A nanobody against a bacterial carrier domain-containing protein

The starting design was a nanobody that sat with all three CDR loops against a bacterial carrier domain-containing protein.

Target: MNTAASVKEILIDVLQLSSDVEFDEETPLLGAIPEFDSMAVVTVLTSIEDTFGVEVDDDEISADIFETFGALCAFVETKV

Starting nanobody: QVQLQESGGGLVQPGGSLRLSCAASGFRILYFTVSWVRQAPGEGREWVSSINPLLGEIYYADSVKGRFTIARDNVKNTLYLLMDSLKSDDTAVYYCARADKFGPGAELDYWGQGTQVTVSS

Predicted starting complex, target first:
């Protein structure tokens, strides 16, 4: 399972983005994508748990994780 | 089901203090902007204070700044409003509410039933 590919698919689905959207490590997320609100944060985290078979505790979460695509992928890599 | 339940209101004298609680269920308050809003008899609703723990944002209305403190307990999933130096003008029903969206003008999407605060000499 490719972490970046799976995270990209989760983001496209939750944020209802075009499947043609490109992400790189520096692509900003929280604060840059209007659809990325509180509900989207929760839904992305739930989808990550389901997709990667991991548990994410509230204690592990900060806004920094959602700053860029690269940051989110790096966080997921710490759990797999 | 998202639910918000306020408690802790009561009758106090001017200069007194109260601590309001808002127990949240069906969501984790860590991820949301949650707010206190009050409504005096015959008046519109007045925003009092907001907190978003994830974003590290805390805001107060000028009318309560320095007297009220918003806080939360993530373990209990509970929002608090610590009210000091209460004035008769603070008499109102106090609601807690949740916004789903970030940003200015975000709608408050879920509301509690309210708790009455009465400041009377």

The structures, and the effect of each replacement, came from computational prediction rather than measurement. Numbering is sequential along each chain, not by an antibody scheme.

In CDR1, Y31 and F32 covered a largely hydrophobic helical surface, while R28 formed a salt bridge with target D58. CDR2 contributed L54 and L55, and CDR3 placed D100, K101 and F102 around target D37 and S38, where a loop enters a helix.

The first step was D100N. The aspartate lay against target M39 and shared a main-chain hydrogen bond with S38. The variant came out far ahead in the prediction and became the running best. Asparagine kept those contacts and added hydrogen bonds to target D37, S38 and the backbone of M39. It probably removed repulsion from D37 while supplying a donor in nearly the same shape.

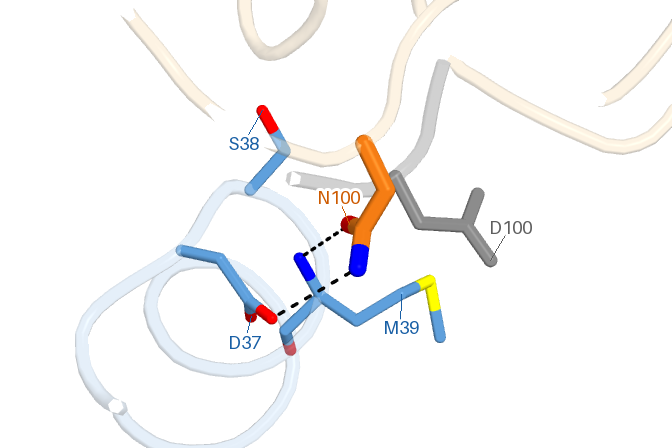
D100N beside target D37, S38 and M39, with the old side chain gray, the new one orange and target residues blue. In every panel, a dashed line is a polar contact in that particular model; some don't hold up in repeat predictions, and the text doesn't count them.

Next, F102Y added a hydroxyl to the CDR3 ring that rested on target L30, D37 and S38. This was predicted to be deleterious, and phenylalanine stayed. Tyrosine held the same neighbours and also reached V41, so the contacts do not explain the loss, though partly burying a hydroxyl may have been costly.

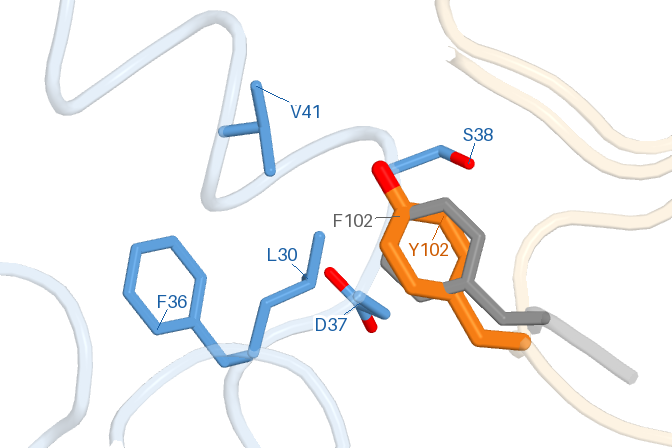
F102Y with target L30, F36, D37, S38 and V41.

K101F replaced the CDR3 lysine that formed a salt bridge with target D37. It was far inferior by the score and was dropped. The variant could not be placed reliably, but trading a complementary charge for a bulky ring presumably suited this acidic spot poorly.

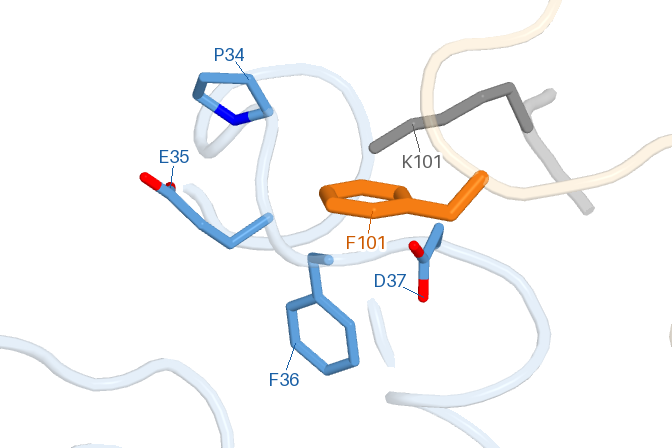
K101F laid onto the earlier pose, near target P34, E35, F36 and D37.

N100L exchanged the asparagine hydrogen-bonded to target D37, S38 and M39 for a nonpolar residue of similar size. It came out behind the running best in the prediction. Leucine preserved the main-chain bonds to S38 and still touched M39, but lost the bonds to D37 and the M39 backbone, suggesting that the amide itself was useful.

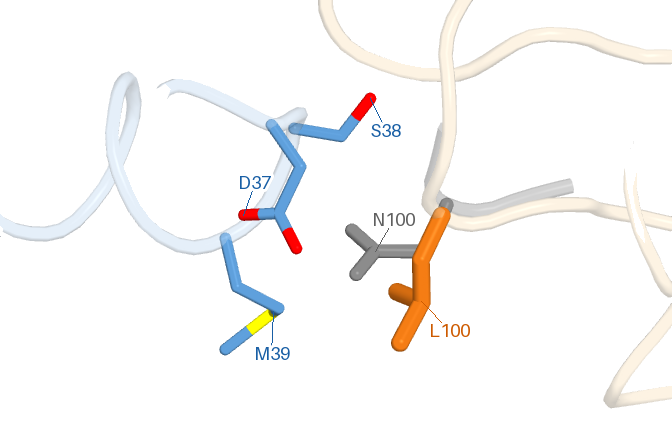
N100L with target D37, S38 and M39.

In CDR2, L55F enlarged a leucine that now leaned on target A63. The replacement was predicted to be strongly deleterious and was not kept. No dependable arrangement of the complex emerged; there may have been too little room for a rigid ring.

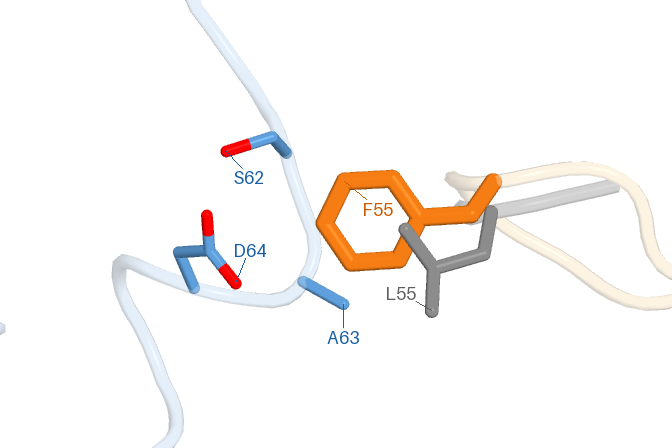
L55F overlaid on the earlier pose, beside target S62, A63 and D64.

Y31L changed the CDR1 tyrosine that lay across target V41, V42, L45, D58 and I61 and hydrogen-bonded to D58. The variant fell far behind in the prediction. Leucine retained only the V42 contact and a main-chain bond to S38, and binder L30 also lost touch with D58. The shorter side chain apparently could neither span the hydrophobic patch nor engage the acid at its edge.

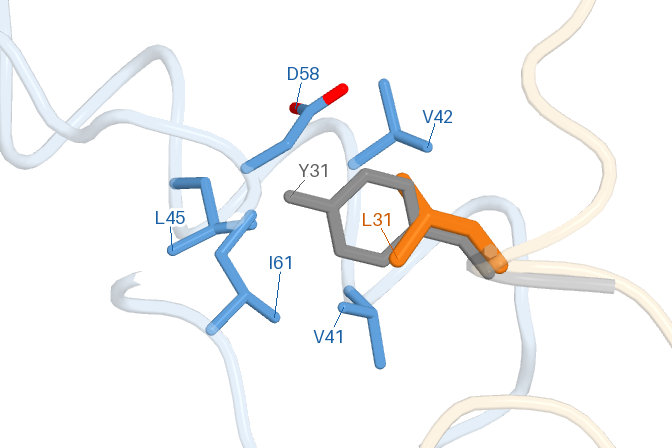
Y31L with target V41, V42, L45, D58 and I61.

The following step, L30F, altered the adjacent binder leucine, which touched target D58. This proved superior by the score and was carried forward with D100N. The ring reached both D58 and I61, probably covering more nonpolar surface. CDR2 also shifted its contacts: L54 picked up target V41 and S62, while both L54 and L55 left A63.

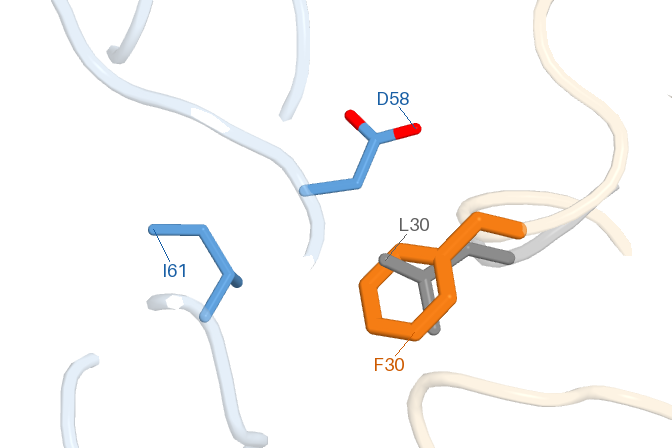
Binder L30F with target D58 and I61.

G103R put arginine in place of a CDR3 glycine that had no consistent contact with the target. It came out far behind the running best in the prediction, and its position on the target was uncertain. The loop may have needed glycine's flexibility or small size, even with an acidic residue nearby.

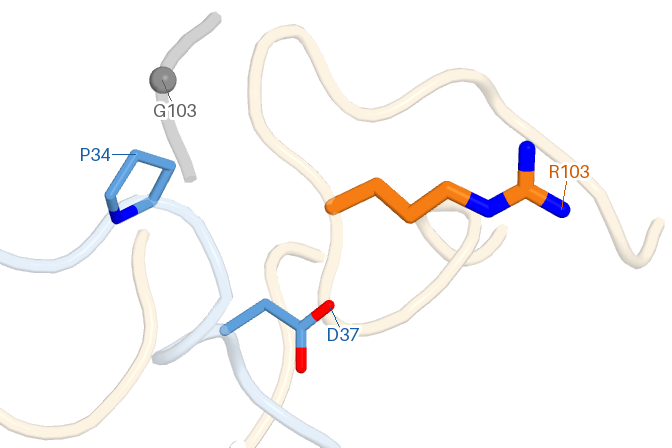
G103R laid onto the earlier pose, near target P34 and D37.

F102I substituted a beta-branched side chain for the ring against target L30, D37 and S38. This was predicted to be highly deleterious and was set aside. There was no trustworthy pose to inspect, but isoleucine plausibly could not reproduce the ring's broad, flat face.

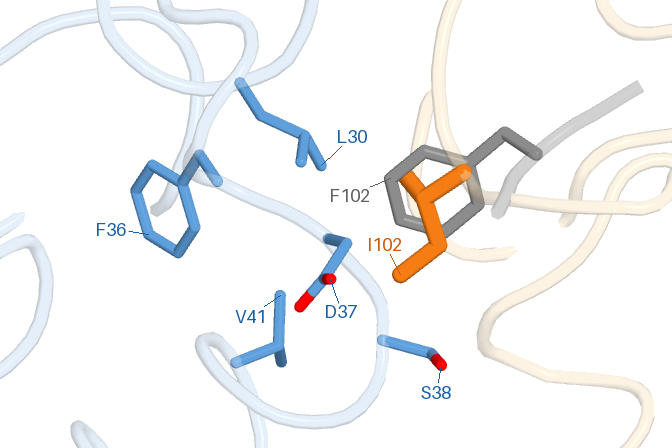
F102I with target L30, F36, D37, S38 and V41.

F102L put leucine in place of the same ring, which still lay on target L30, D37 and S38. The variant was far inferior by the score, with no convincing placement. Moving the branch away from the backbone did not help, suggesting that hydrophobicity alone was insufficient.

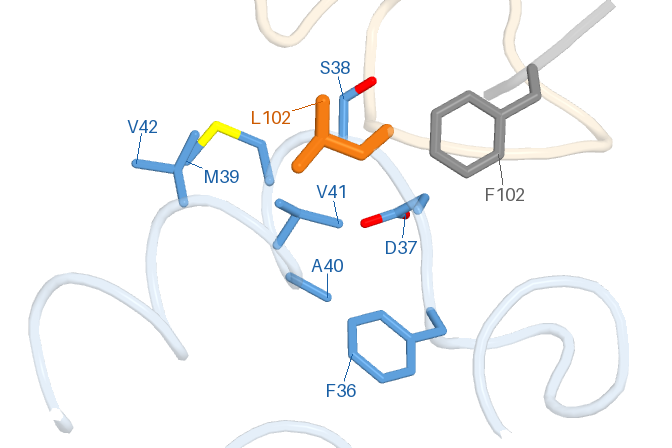
F102L overlaid on the earlier pose, alongside target F36 through V42.

L54K introduced a charge where the CDR2 leucine met target V41 and S62. It finished far behind in the prediction, so leucine remained. The complex was poorly defined, but an ammonium group would probably be costly to bury against valine.

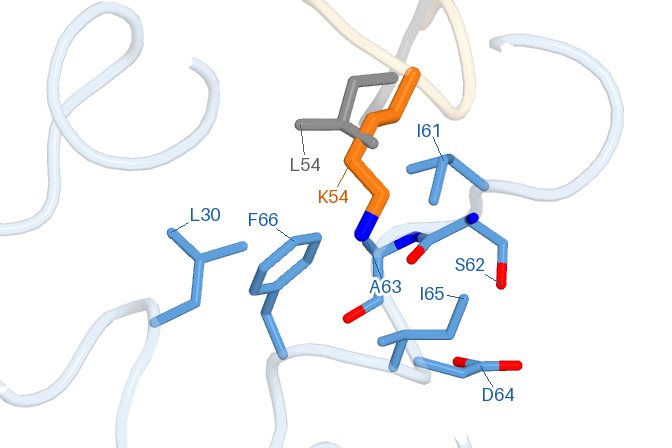
L54K laid onto the earlier pose, with target L30 and I61 through F66.

N100K placed lysine where asparagine bonded to target D37, S38 and M39. The replacement was predicted to be strongly deleterious and left no reliable contacts to read. Although lysine could in principle pair with D37, a short amide seemed to fit the start of this helix much better.

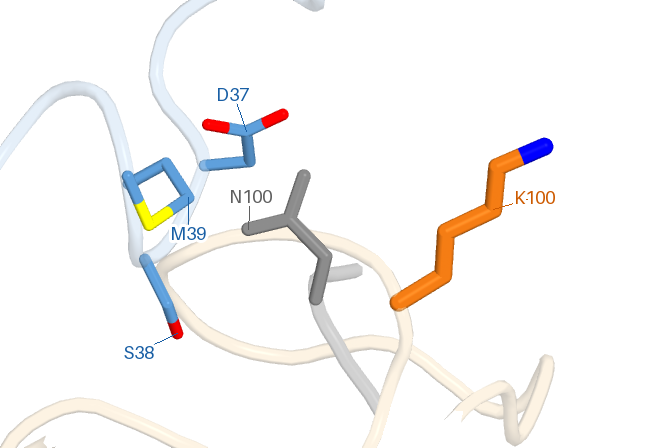
N100K overlaid on the earlier pose, with target D37, S38 and M39.

Back in CDR1, F32W enlarged the ring lying against target S38 and M39. By the score it was far inferior to the running best. The nanobody found no well-defined seat, perhaps because the indole was too large for the space.

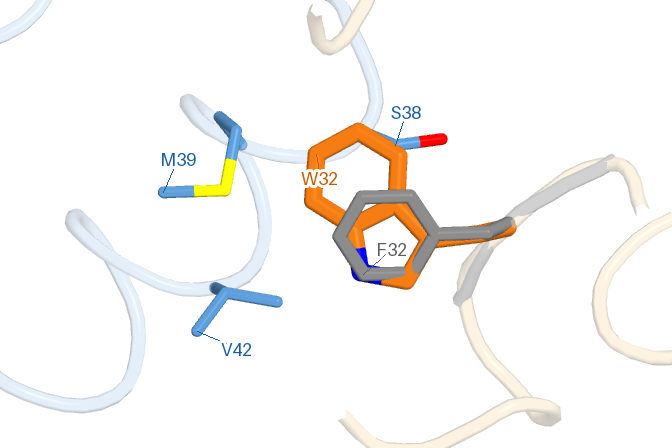
F32W laid onto the earlier pose, beside target S38, M39 and V42.

N52I changed a CDR2 asparagine that only grazed target S38. It came out ahead in the prediction and joined D100N/L30F in the running best. Isoleucine made no persistent target contact, so the gain is unexplained at the interface; it may have helped support the loops.

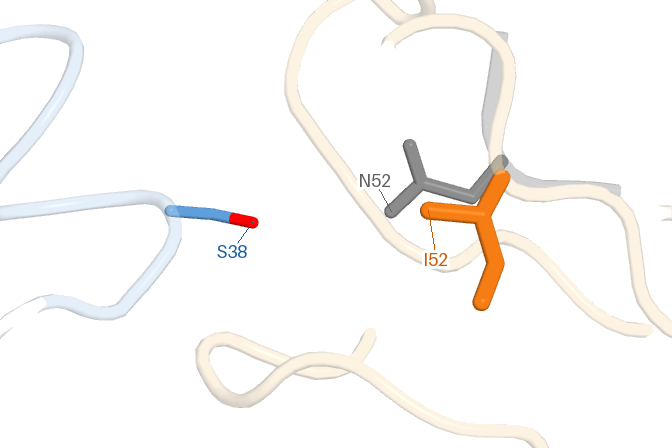
N52I near target S38.

Y31L was then tried on this background, where the tyrosine touched target V41, V42 and L45 and hydrogen-bonded to D58. It was again predicted to be strongly deleterious. Leucine held only V42 and the main-chain bond to S38. A new hydrogen bond from binder K101 to the target P34 backbone apparently could not compensate.

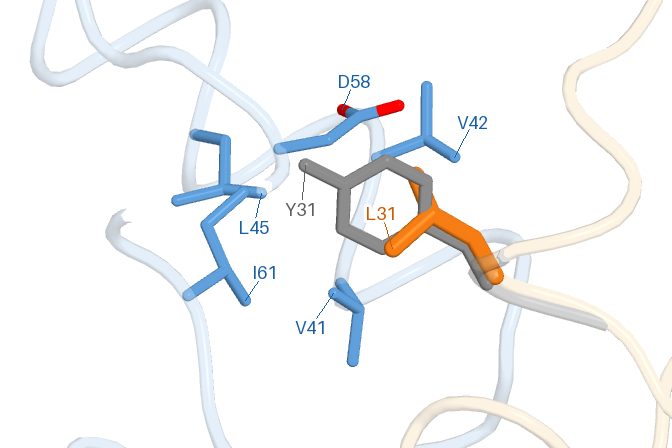
Y31L among target V41, V42, L45, D58 and I61.

F102L was also repeated, with the ring now contacting target L30, D37, S38 and V41. The variant was inferior by the score, though less severely than before. Leucine touched only target L30, supporting the idea that the ring bridged that residue and the helix.

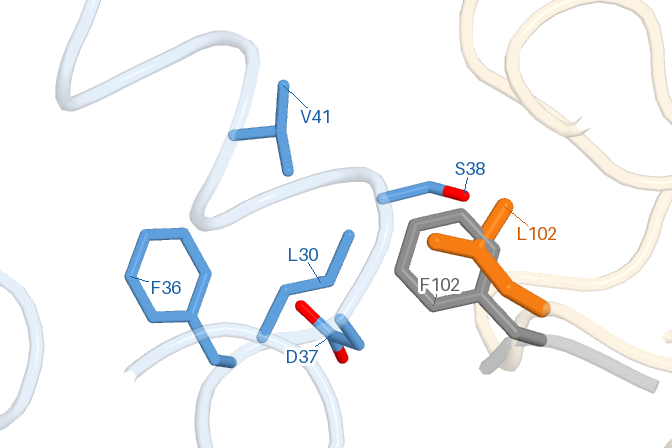
F102L with target L30, F36, D37, S38 and V41.

The best design overall was L30F/N52I/D100N, which came out far ahead of the start in the prediction and had a confidently modelled interface.

Final nanobody: QVQLQESGGGLVQPGGSLRLSCAASGFRIFYFTVSWVRQAPGEGREWVSSIIPLLGEIYYADSVKGRFTIARDNVKNTLYLLMDSLKSDDTAVYYCARANKFGPGAELDYWGQGTQVTVSS

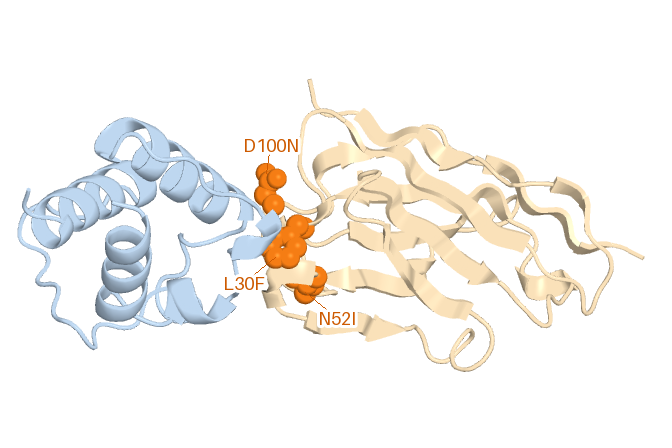
The final complex, with the target pale blue, the binder pale orange and side chains that differ from the start as orange spheres.

Against this target, the predictions favored aromatic coverage of the hydrophobic helical surface, with polar partners at its acidic edges. In CDR1, that meant tyrosine at 31 spanning target V41, V42 and L45 and bonding to D58, flanked by phenylalanines at 30 and 32. Binder R28 also paired with D58 but was never varied. In CDR2, they favored leucines at 54 and 55 and, without a steady contact, isoleucine at 52. In CDR3, they favored a small neutral amide at 100 beside target S38 and M39, phenylalanine at 102 and glycine at 103. Lysine was preferred to phenylalanine at 101, although neither K101 nor N100 retained a steady bond to target D37 in the final model.

The predictions argued against aliphatic replacements for the binder's rings at 31 and 102, a hydroxyl at 102, extra bulk at 32 and 55, and leucine or a charged residue at 100. Despite the target's acidity, added positive charge at binder positions 54, 100 and 103 was strongly disfavored.